Designing a minibinder for the Odoribacter sigma-24 subunit

How can a small protein cover a surface that is oily in some places and charged in others? That is the problem posed by this target, an ECF-subfamily RNA polymerase sigma-24 subunit from Odoribacter. Its helices mix leucines and tyrosines with polar and charged side chains, so a binder must bury nonpolar surface without stranding groups that prefer water. All structures and binding effects described here are computed, and none is measured.

Target sequence, possibly a single domain of the protein: MLLNNKRFELFFNTYYEPVYLFSLKYVREEPVAQDIAQNVFVRLYEKRENFYAIEKAKSFAYTTAHNLCLNHLRHSQIAQKYISQREEEEEQNCLHEITYQETLRLLSFAISQLPPQTREIIQLGLEGNNNTEIADLLHISVNTVKSMKKSAYRRLREILGKEYTLLILKLLGW

Starting design, a 64-residue minibinder with two helices at the interface: MSRLERLIKKALSYFGPDLDSILRFRRENPDDEEGREVAELLLEILQRAMVYNVIYMMEKEDEE

Predicted structure:
């Protein structure tokens, strides 16, 4: 069992806001989105002993949120053909939003794990500073900034990557 | 919009069709429990692929 009470609290704190924002994009009513997100995590808590991988718990949370959102929208009693076409489009948008939020979370985490000066260089670059501006701000040479950026990107891949993930990128042409 | 958010949106545009294909498979095979588990694994792989793609784009922009 991966989601004991302590791990469930960490999971809730990590994923509640993303699940709420995901639901809000579908139902466009804050009270409804709050109710859906709360219901998702109640259901996840009730089934917590069934999850042996964090990724399965995450998938359950978003799938449940999506289903609850669709049920809410269906109360408008839209024609079945229109409902089916709309449901596919909404499911695609949902998956894109989930993927966006998770990608942002993983990259932010990996950046936070960088050594302090390396992290500072990446963060300044993300804020729009070019290498010359970063070098001036940190009182180092431009060549040092370039070298540390290369080291940072290698280290980010190490923090996030397993060798099998890189192999799959190559096989799929991504 | 921040640089990181821009790059993630770019990666999502590139991988969106693959995400849509996995979702379509799940939609067309609602009772296939084994297929659902494979789809979840593929989504995990695609999410990691997107992370690597963003890192690649950051590095490439810095070299240009």
């Amino acid at each position: 069992m991966l989601l004991n009470n302590k791990r469930f609290e960490l999971f809730f704190n990590t994923y509640y806001e993303p699940v709420y924002l995901f639901s809000l994009k579908y139902v466009r009513e804050e009270p409804v989105a709050q109710d859906i997100a709360q219901n998702v995590f109640v259901r996840l808590y009730e089934k917590r002993e069934n999850f042996y991988a964090i990724e399965k718990a995450k998938s359950f949370a978003y799938t449940t949120a999506h289903n609850l959102c669709l049920n809410h929208l269906r109360h408008s009693q839209i024609a079945q053909k229109y409902i089916s076409q709309r449901e596919e489009e909404e499911e695609q948008n949902c998956l894109h939003e989930i993927t966006y939020q998770e990608t942002l979370r993983l990259l932010s985490f990996a950046i936070s794990q960088l050594p302090p000066q390396t992290r500072e260089i990446i963060q300044l670059g993300l804020e729009g500073n070019n290498n010359t501006e970063i070098a001036d701000l940190l009182h180092i040479s431009v060549n040092t900034v370039k070298s540390m950026k290369k080291s940072a990107y290698r280290r980010l891949r190490e923090i996030l990557g397993k060798e099998y993930t890189l192999l799959i990128l190559k096989l799929l042409g991504w | 919009m921040s640089r990181l958010e821009r790059l993630i949106k770019k990666a999502l545009s590139y991988f969106g069709p693959d995400l849509d294909s996995i979702l379509r498979f799940r939609r067309e095979n609602p009772d296939d429990e084994e297929g659902r588990e494979v789809a979840e694994l593929l989504l995990e792989i695609l999410q990691r692929a997107m992370v690597y793609n963003v890192i690649y784009m950051m590095e490439k922009e810095d070299e240009e």

Substitutions are always in the binder, and each design is built on, and compared with, the best design so far.

1. Leu12, in the binder's first helix, rests against the target's His96 and Thr99. What does L12Q do? Result: It is disfavored by the calculation and dropped. Gln12 hydrogen-bonds to Thr99 and the His96 backbone and touches Tyr100. Those bonds may not repay the cost of taking a flexible amide out of water.

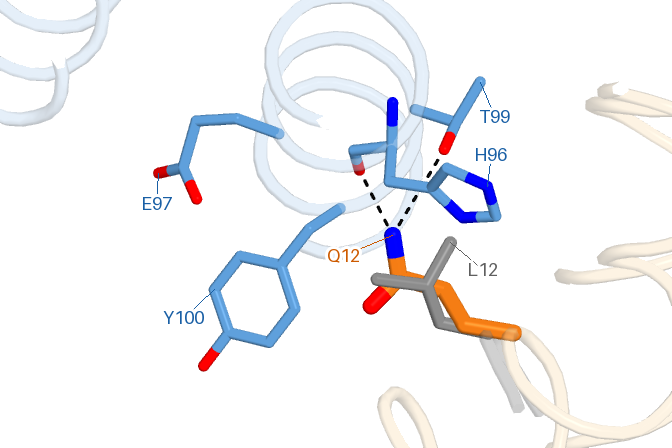
L12Q near the target's His96, Thr99 and Tyr100, with the old side chain gray, the new one orange and target residues blue. Each close-up shows one of several predicted models, with close polar atoms joined by dashes; the text counts only contacts that most of the models share.

2. Val51, in the second helix, sits among the target's Thr103, Leu106, Leu107 and Leu160. How does V51A fare? Result: It is predicted to be neutral and is not kept. Ala51 still meets Leu107 and Leu160, while the binder's Met50 reaches Thr103 and its Ile55 reaches Leu160, perhaps making up for the lost bulk.

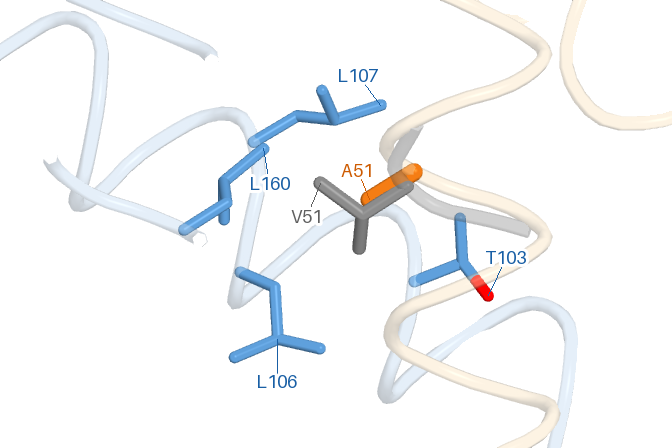
V51A among the target's Thr103, Leu106, Leu107 and Leu160.

3. Lys9, in the first helix, lies against the target's Tyr100. What follows from K9N? Result: The design is inferior by the score and is set aside. Asn9 still touches Tyr100, so the contacts do not explain the loss. Asparagine's weaker helix propensity is one possible cause.

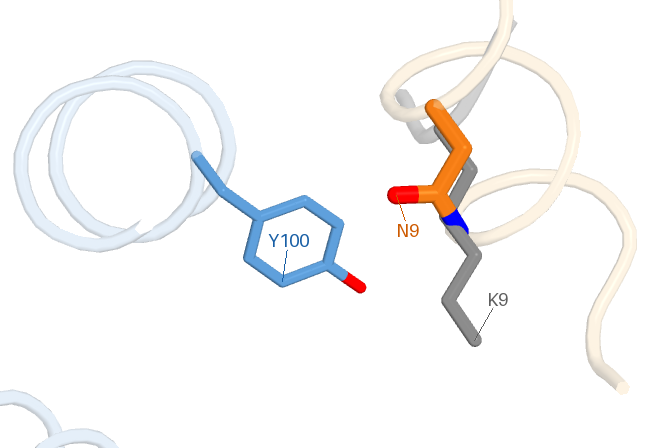
K9N beside the target's Tyr100.

4. In the first helix, Leu19 touches the target's Leu95, His96 and Thr99, and Arg26 has no steady partner. Arg24 forms a salt bridge with the target's Glu88, and Arg27 with its Glu87 and Glu91. How do L19V, R24Y, R26D and R27H fare together? Result: They are predicted to be strongly deleterious and are discarded. No reliable complex emerges. Removing positive charge opposite a row of glutamates is a plausible cause, though no substitution can be singled out.

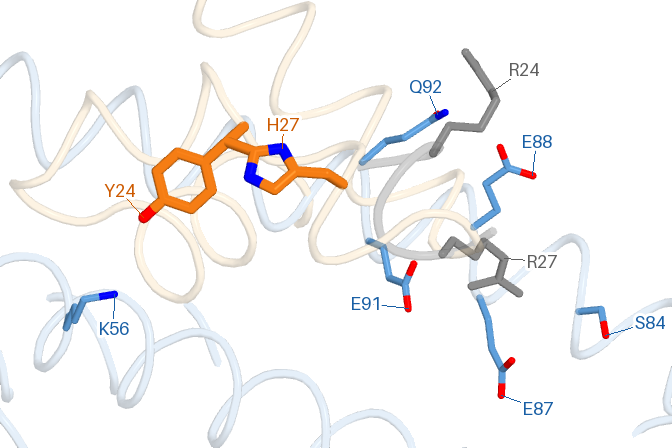
R27H and R24Y, overlaid on the earlier design's pose, near the target's Glu87, Glu88 and Glu91.

5. Binder Ile8 nestles among the target's Tyr100, Thr103, Leu104 and Leu107, and Leu19 lies by its Leu95, His96 and Thr99. In the second helix, Glu40 pairs with the target's Lys56, and Asp62 with its Lys149 and Tyr153. What do I8V, L19H, E40D and D62P do? Result: The set is heavily disfavored by the calculation and dropped, with the binder's placement uncertain. Proline removes a charged partner and may distort the helix, while valine offers less nonpolar surface, but their effects cannot be separated.

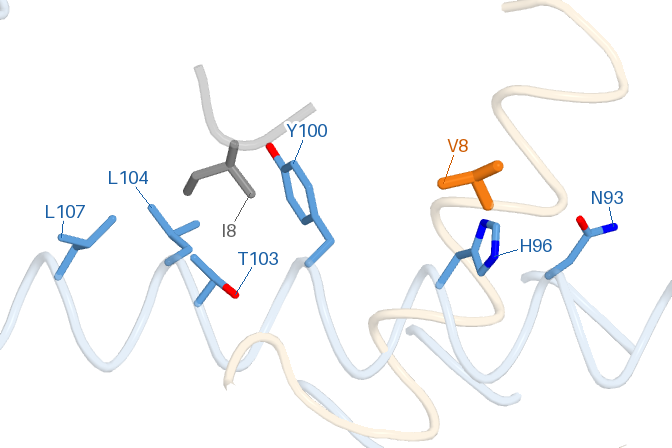
I8V, overlaid on the earlier design's pose, near the target's Tyr100, Thr103, Leu104 and Leu107.

6. What does L19H do alone, replacing the leucine that touches the target's Leu95, His96 and Thr99? Result: The design is about level by the score and is not kept. His19 hydrogen-bonds to Thr99, and the binder's Asp20 takes up contact with Leu95. This spot seems to tolerate some polarity, so design 5 probably owes its outcome to the other substitutions or to the combination.

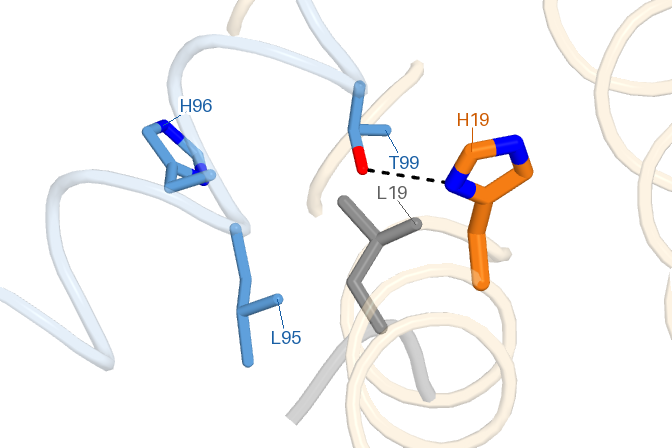
L19H beside the target's Leu95, His96 and Thr99.

7. Binder Leu4 meets the target's Leu104, Leu107 and Leu126, and Val54 also meets Leu107. Binder Leu12 touches the target's His96 and Thr99, and Leu23 its Glu91 and Gln92. What comes of L4F, L12F, L23M and V54T? Result: The design is far inferior by the score and is discarded. It cannot be placed dependably on the target. The rings may crowd the interface, and threonine puts a hydroxyl where valine met leucine, but the cause is unresolved.

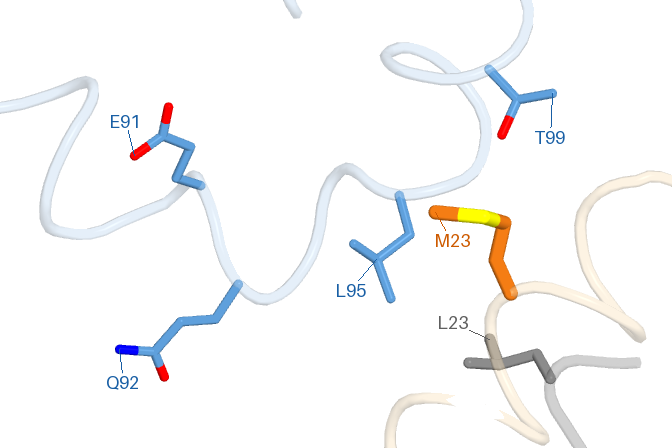
L23M near the target's Glu91, Gln92 and Leu95.

8. Asp20, in the first helix, touches the target's Gln92 and hydrogen-bonds to its His96. What is the effect of D20Y? Result: The design is predicted to bind much more weakly and is dropped. No trustworthy arrangement is found. A bulky ring probably cannot stand in for the short carboxylate that engages His96.

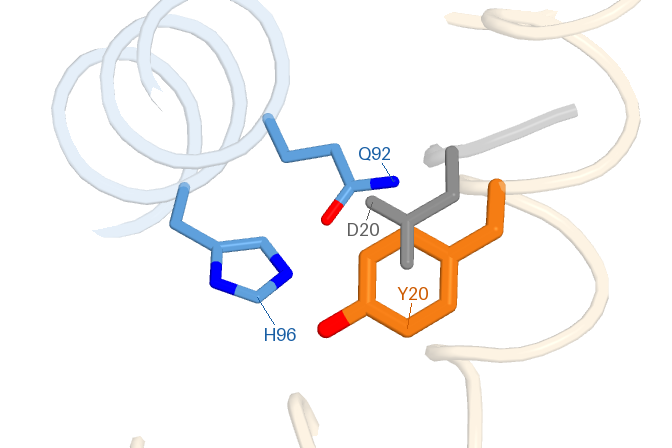
D20Y near the target's Gln92 and His96.

9. Leu23, in the first helix, lies against the target's Glu91 and Gln92. How does L23A fare? Result: It is favored by the calculation and gives the new best design so far. Ala23 keeps both neighbors, and a large oily side chain may have been a poor match for these polar residues. Elsewhere, the binder's Glu37 gains a salt bridge to the target's Lys56 and its Arg27 loses one to Glu91, so the source of the gain is uncertain.

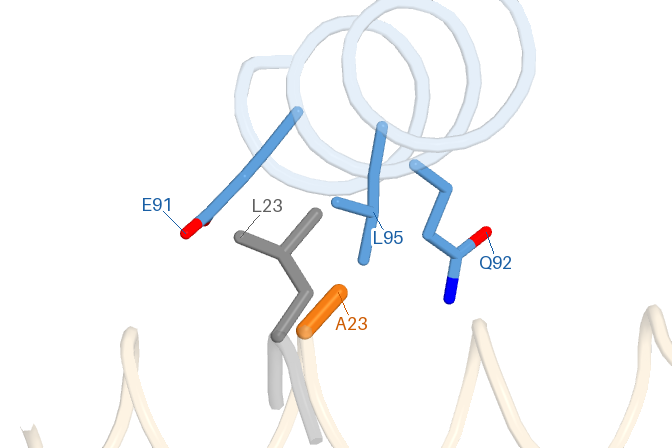
L23A near the target's Glu91, Gln92 and Leu95.

10. Binder Lys9 now only grazes the target's Tyr100. In the second helix, Leu43 touches the target's Leu95, Ile45 its Tyr164, Leu167, Ile168 and Leu171, and Arg48 forms a salt bridge with its Glu163. What do K9F, L43N, I45L and R48K do? Result: This combination is predicted to be severely deleterious and is discarded. The modelled complex is unreliable. An amide facing Leu95 could be costly, although any of the substitutions may contribute.

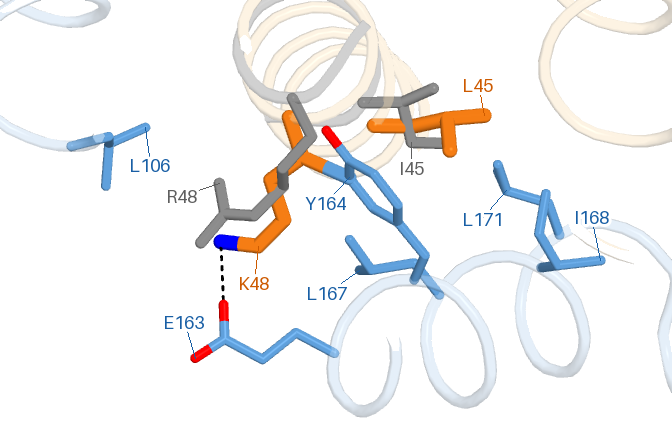
R48K and I45L near the target's Glu163, Tyr164, Leu167 and Ile168.

11. With Ala23 in place, binder Leu12 touches the target's His96, Thr99 and Tyr100. What does L12Q do in this setting? Result: Weaker binding is again predicted, and it is dropped. Gln12 hydrogen-bonds to the His96 backbone and touches Tyr100 but loses Thr99. The repeat supports the inference that a long polar side chain is costly here.

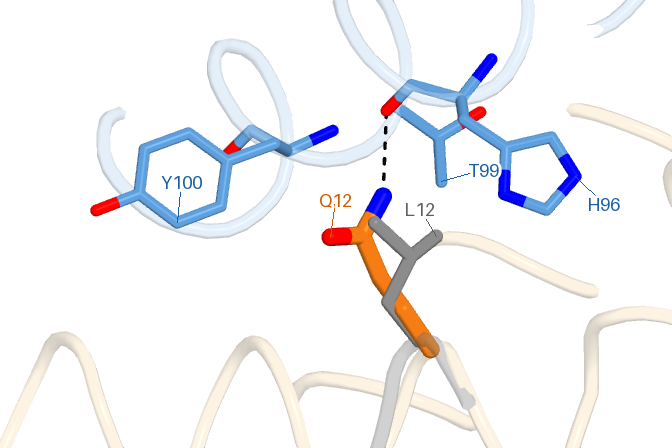
L12Q beside the target's His96, Thr99 and Tyr100.

12. Binder Asp20 still touches the target's Gln92 and hydrogen-bonds to its His96. How does D20Y fare alongside Ala23? Result: It is disfavored by the calculation, less severely than before, and is not kept. Tyr20 lies against Gln92 and Leu95 without the hydrogen bond, and the binder's Leu19 loses Leu95 and His96. The ring appears to disturb a neighbor as well as removing a polar link.

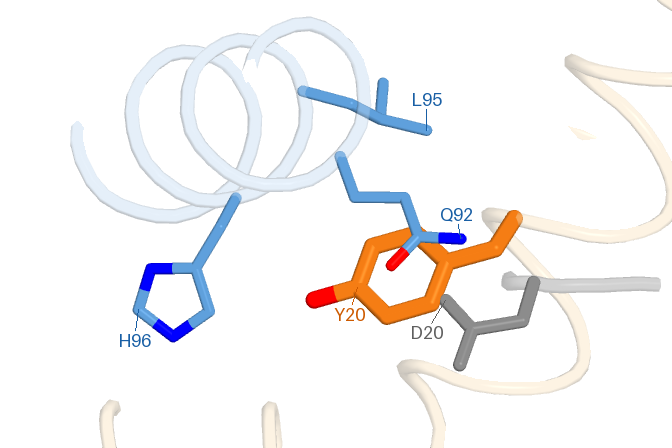
D20Y near the target's Gln92, Leu95 and His96.

13. What happens when L12T replaces the leucine lying against the target's His96, Thr99 and Tyr100? Result: The change is predicted to be neutral and is not carried forward. Thr12 touches only His96, and the binder's Arg27 regains its salt bridge to the target's Glu91. Since threonine is polar too, glutamine's penalty may reflect its length or its amide more than polarity as such.

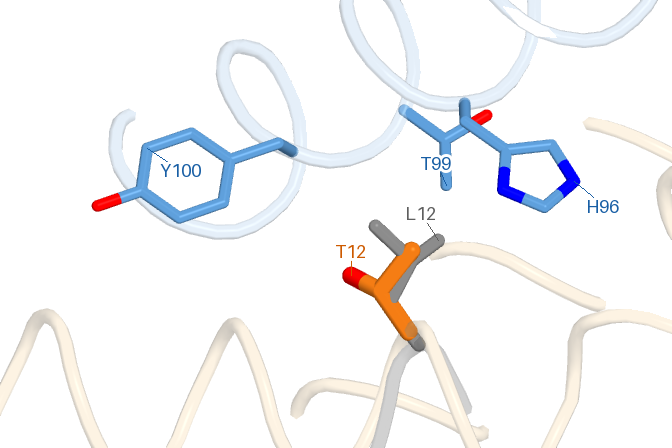
L12T beside the target's His96, Thr99 and Tyr100.

14. Binder Val51 remains among the target's Thr103, Leu106, Leu107 and Leu160. What does V51Y do? Result: The design is far inferior by the score and is dropped, with no credible bound structure. Alanine is tolerated here, so the likely trouble is a ring too large for the space between the helices.

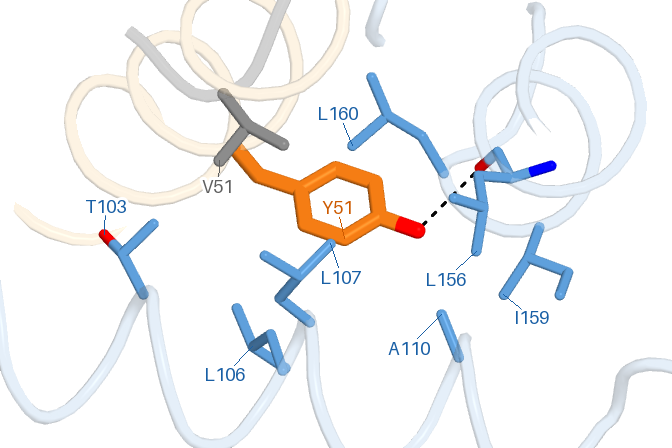
V51Y among the target's Thr103, Leu106, Leu107 and Leu160.

15. Binder Ile8 touches the target's Tyr100, Thr103 and Leu104, Gly16 skims its His96, Leu19 meets its Leu95, His96 and Thr99, and Val51 faces its Thr103, Leu106, Leu107 and Leu160. How do I8L, G16S, L19I and V51A fare together? Result: The design is predicted to bind more tightly and becomes the best design so far. Leu8 adds contact with Leu107, Ser16 and Ile19 keep their predecessors' partners, and Ala51 meets Leu107 and Leu160. The binder's Val54 also regains Leu107. A better fit around that leucine may explain the gain, but no single substitution can be credited.

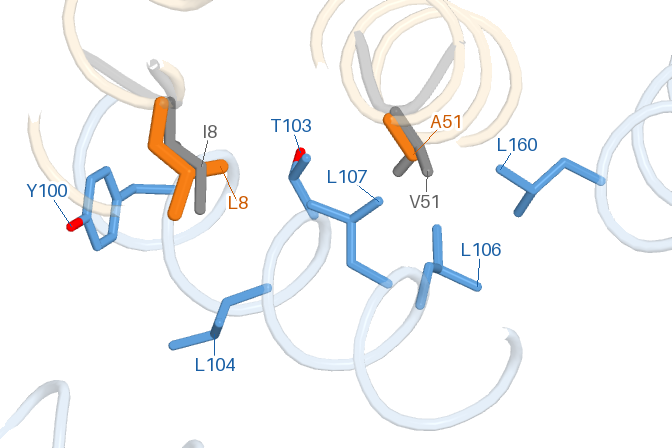
I8L and V51A near the target's Tyr100, Thr103, Leu104, Leu107 and Leu160.

16. In the second helix, Glu40 brushes the target's Ser59 and Leu42 has no steady partner. Ile45 touches the target's Tyr164 and Ile168, and Ala51 its Leu107 and Leu160. What comes of E40H, L42F, I45V and A51W? Result: They are strongly disfavored by the calculation and discarded. Trp51 reaches further, to the target's Ala110, Ile159 and Glu163, but the binder shifts, its Leu4 loses the target's Leu126, and Val45 makes only glancing contact. Tryptophan may wedge the partners out of register, consistent with V51Y, though it is not tested alone.

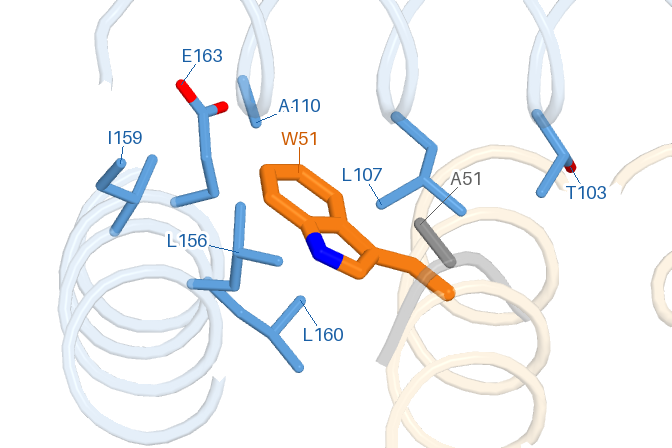
A51W among the target's Leu107, Ala110, Ile159, Leu160 and Glu163.

17. Binder Ser16 skims the target's His96, Leu42 has no steady partner, Glu44 sits near the target's like-charged Glu55, and Arg48 grazes its Leu106. What do S16R, L42I, E44D and R48D do? Result: Much weaker binding is predicted, with no dependable placement, and the set is dropped. Asp44 keeps a negative charge near Glu55, Asp48 may add one near the target's Glu163, and aspartate suits helices poorly. Which of these matters is unknown.

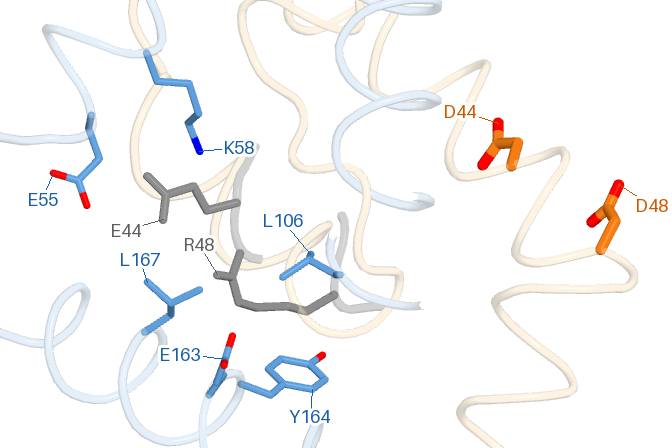
R48D and E44D, overlaid on the earlier design's pose, near the target's Glu55, Leu106 and Glu163.

The best design overall is design 15, which carries I8L, G16S, L19I, L23A and V51A. It is superior to the starting design by the score, and its interface is predicted with confidence.

Final sequence: MSRLERLLKKALSYFSPDIDSIARFRRENPDDEEGREVAELLLEILQRAMAYNVIYMMEKEDEE

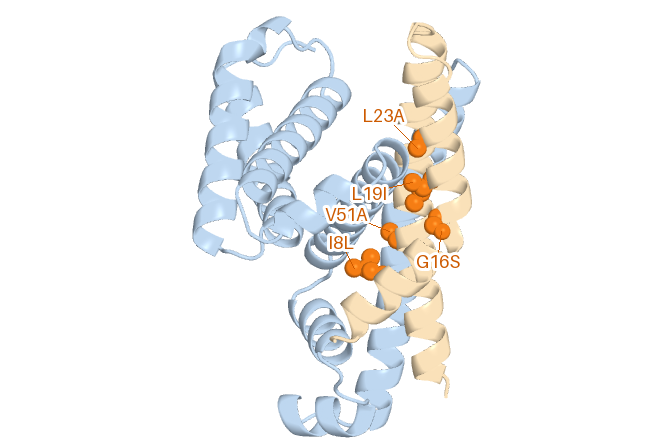
The final complex, with the target pale blue, the binder pale orange and side chains that differ from the start shown as orange spheres.

What does this target want from a binder? The predictions favor a nonpolar core, in which binder Leu4, Leu8, Met50, Ala51, Val54, Ile55 and Met58 cover the target's Tyr100, Thr103, Leu104, Leu107, Leu126, Tyr153 and Leu160. Position 51 should be small, either alanine or valine. Nearby, binder Ile19 and Leu43 cover the target's Leu95, though position 19 also tolerates histidine, and position 12 accepts leucine or threonine.

Around that core, the predictions favor aspartate at binder position 20 to hydrogen-bond with the target's His96, and alanine over leucine at position 23. The final model also pairs binder Arg27 with the target's Glu88 and Glu91, Glu59 with its Arg157, and Asp62 with its Lys149, although none of these salt bridges is tested alone.

The calculations argue against aromatic rings at position 51, tyrosine at 20, glutamine at 12 and asparagine at 9. They also caution against trusting extra contacts for their own sake, since Gln12 adds hydrogen bonds and Trp51 reaches new neighbors, yet both appear only in designs predicted to bind more weakly.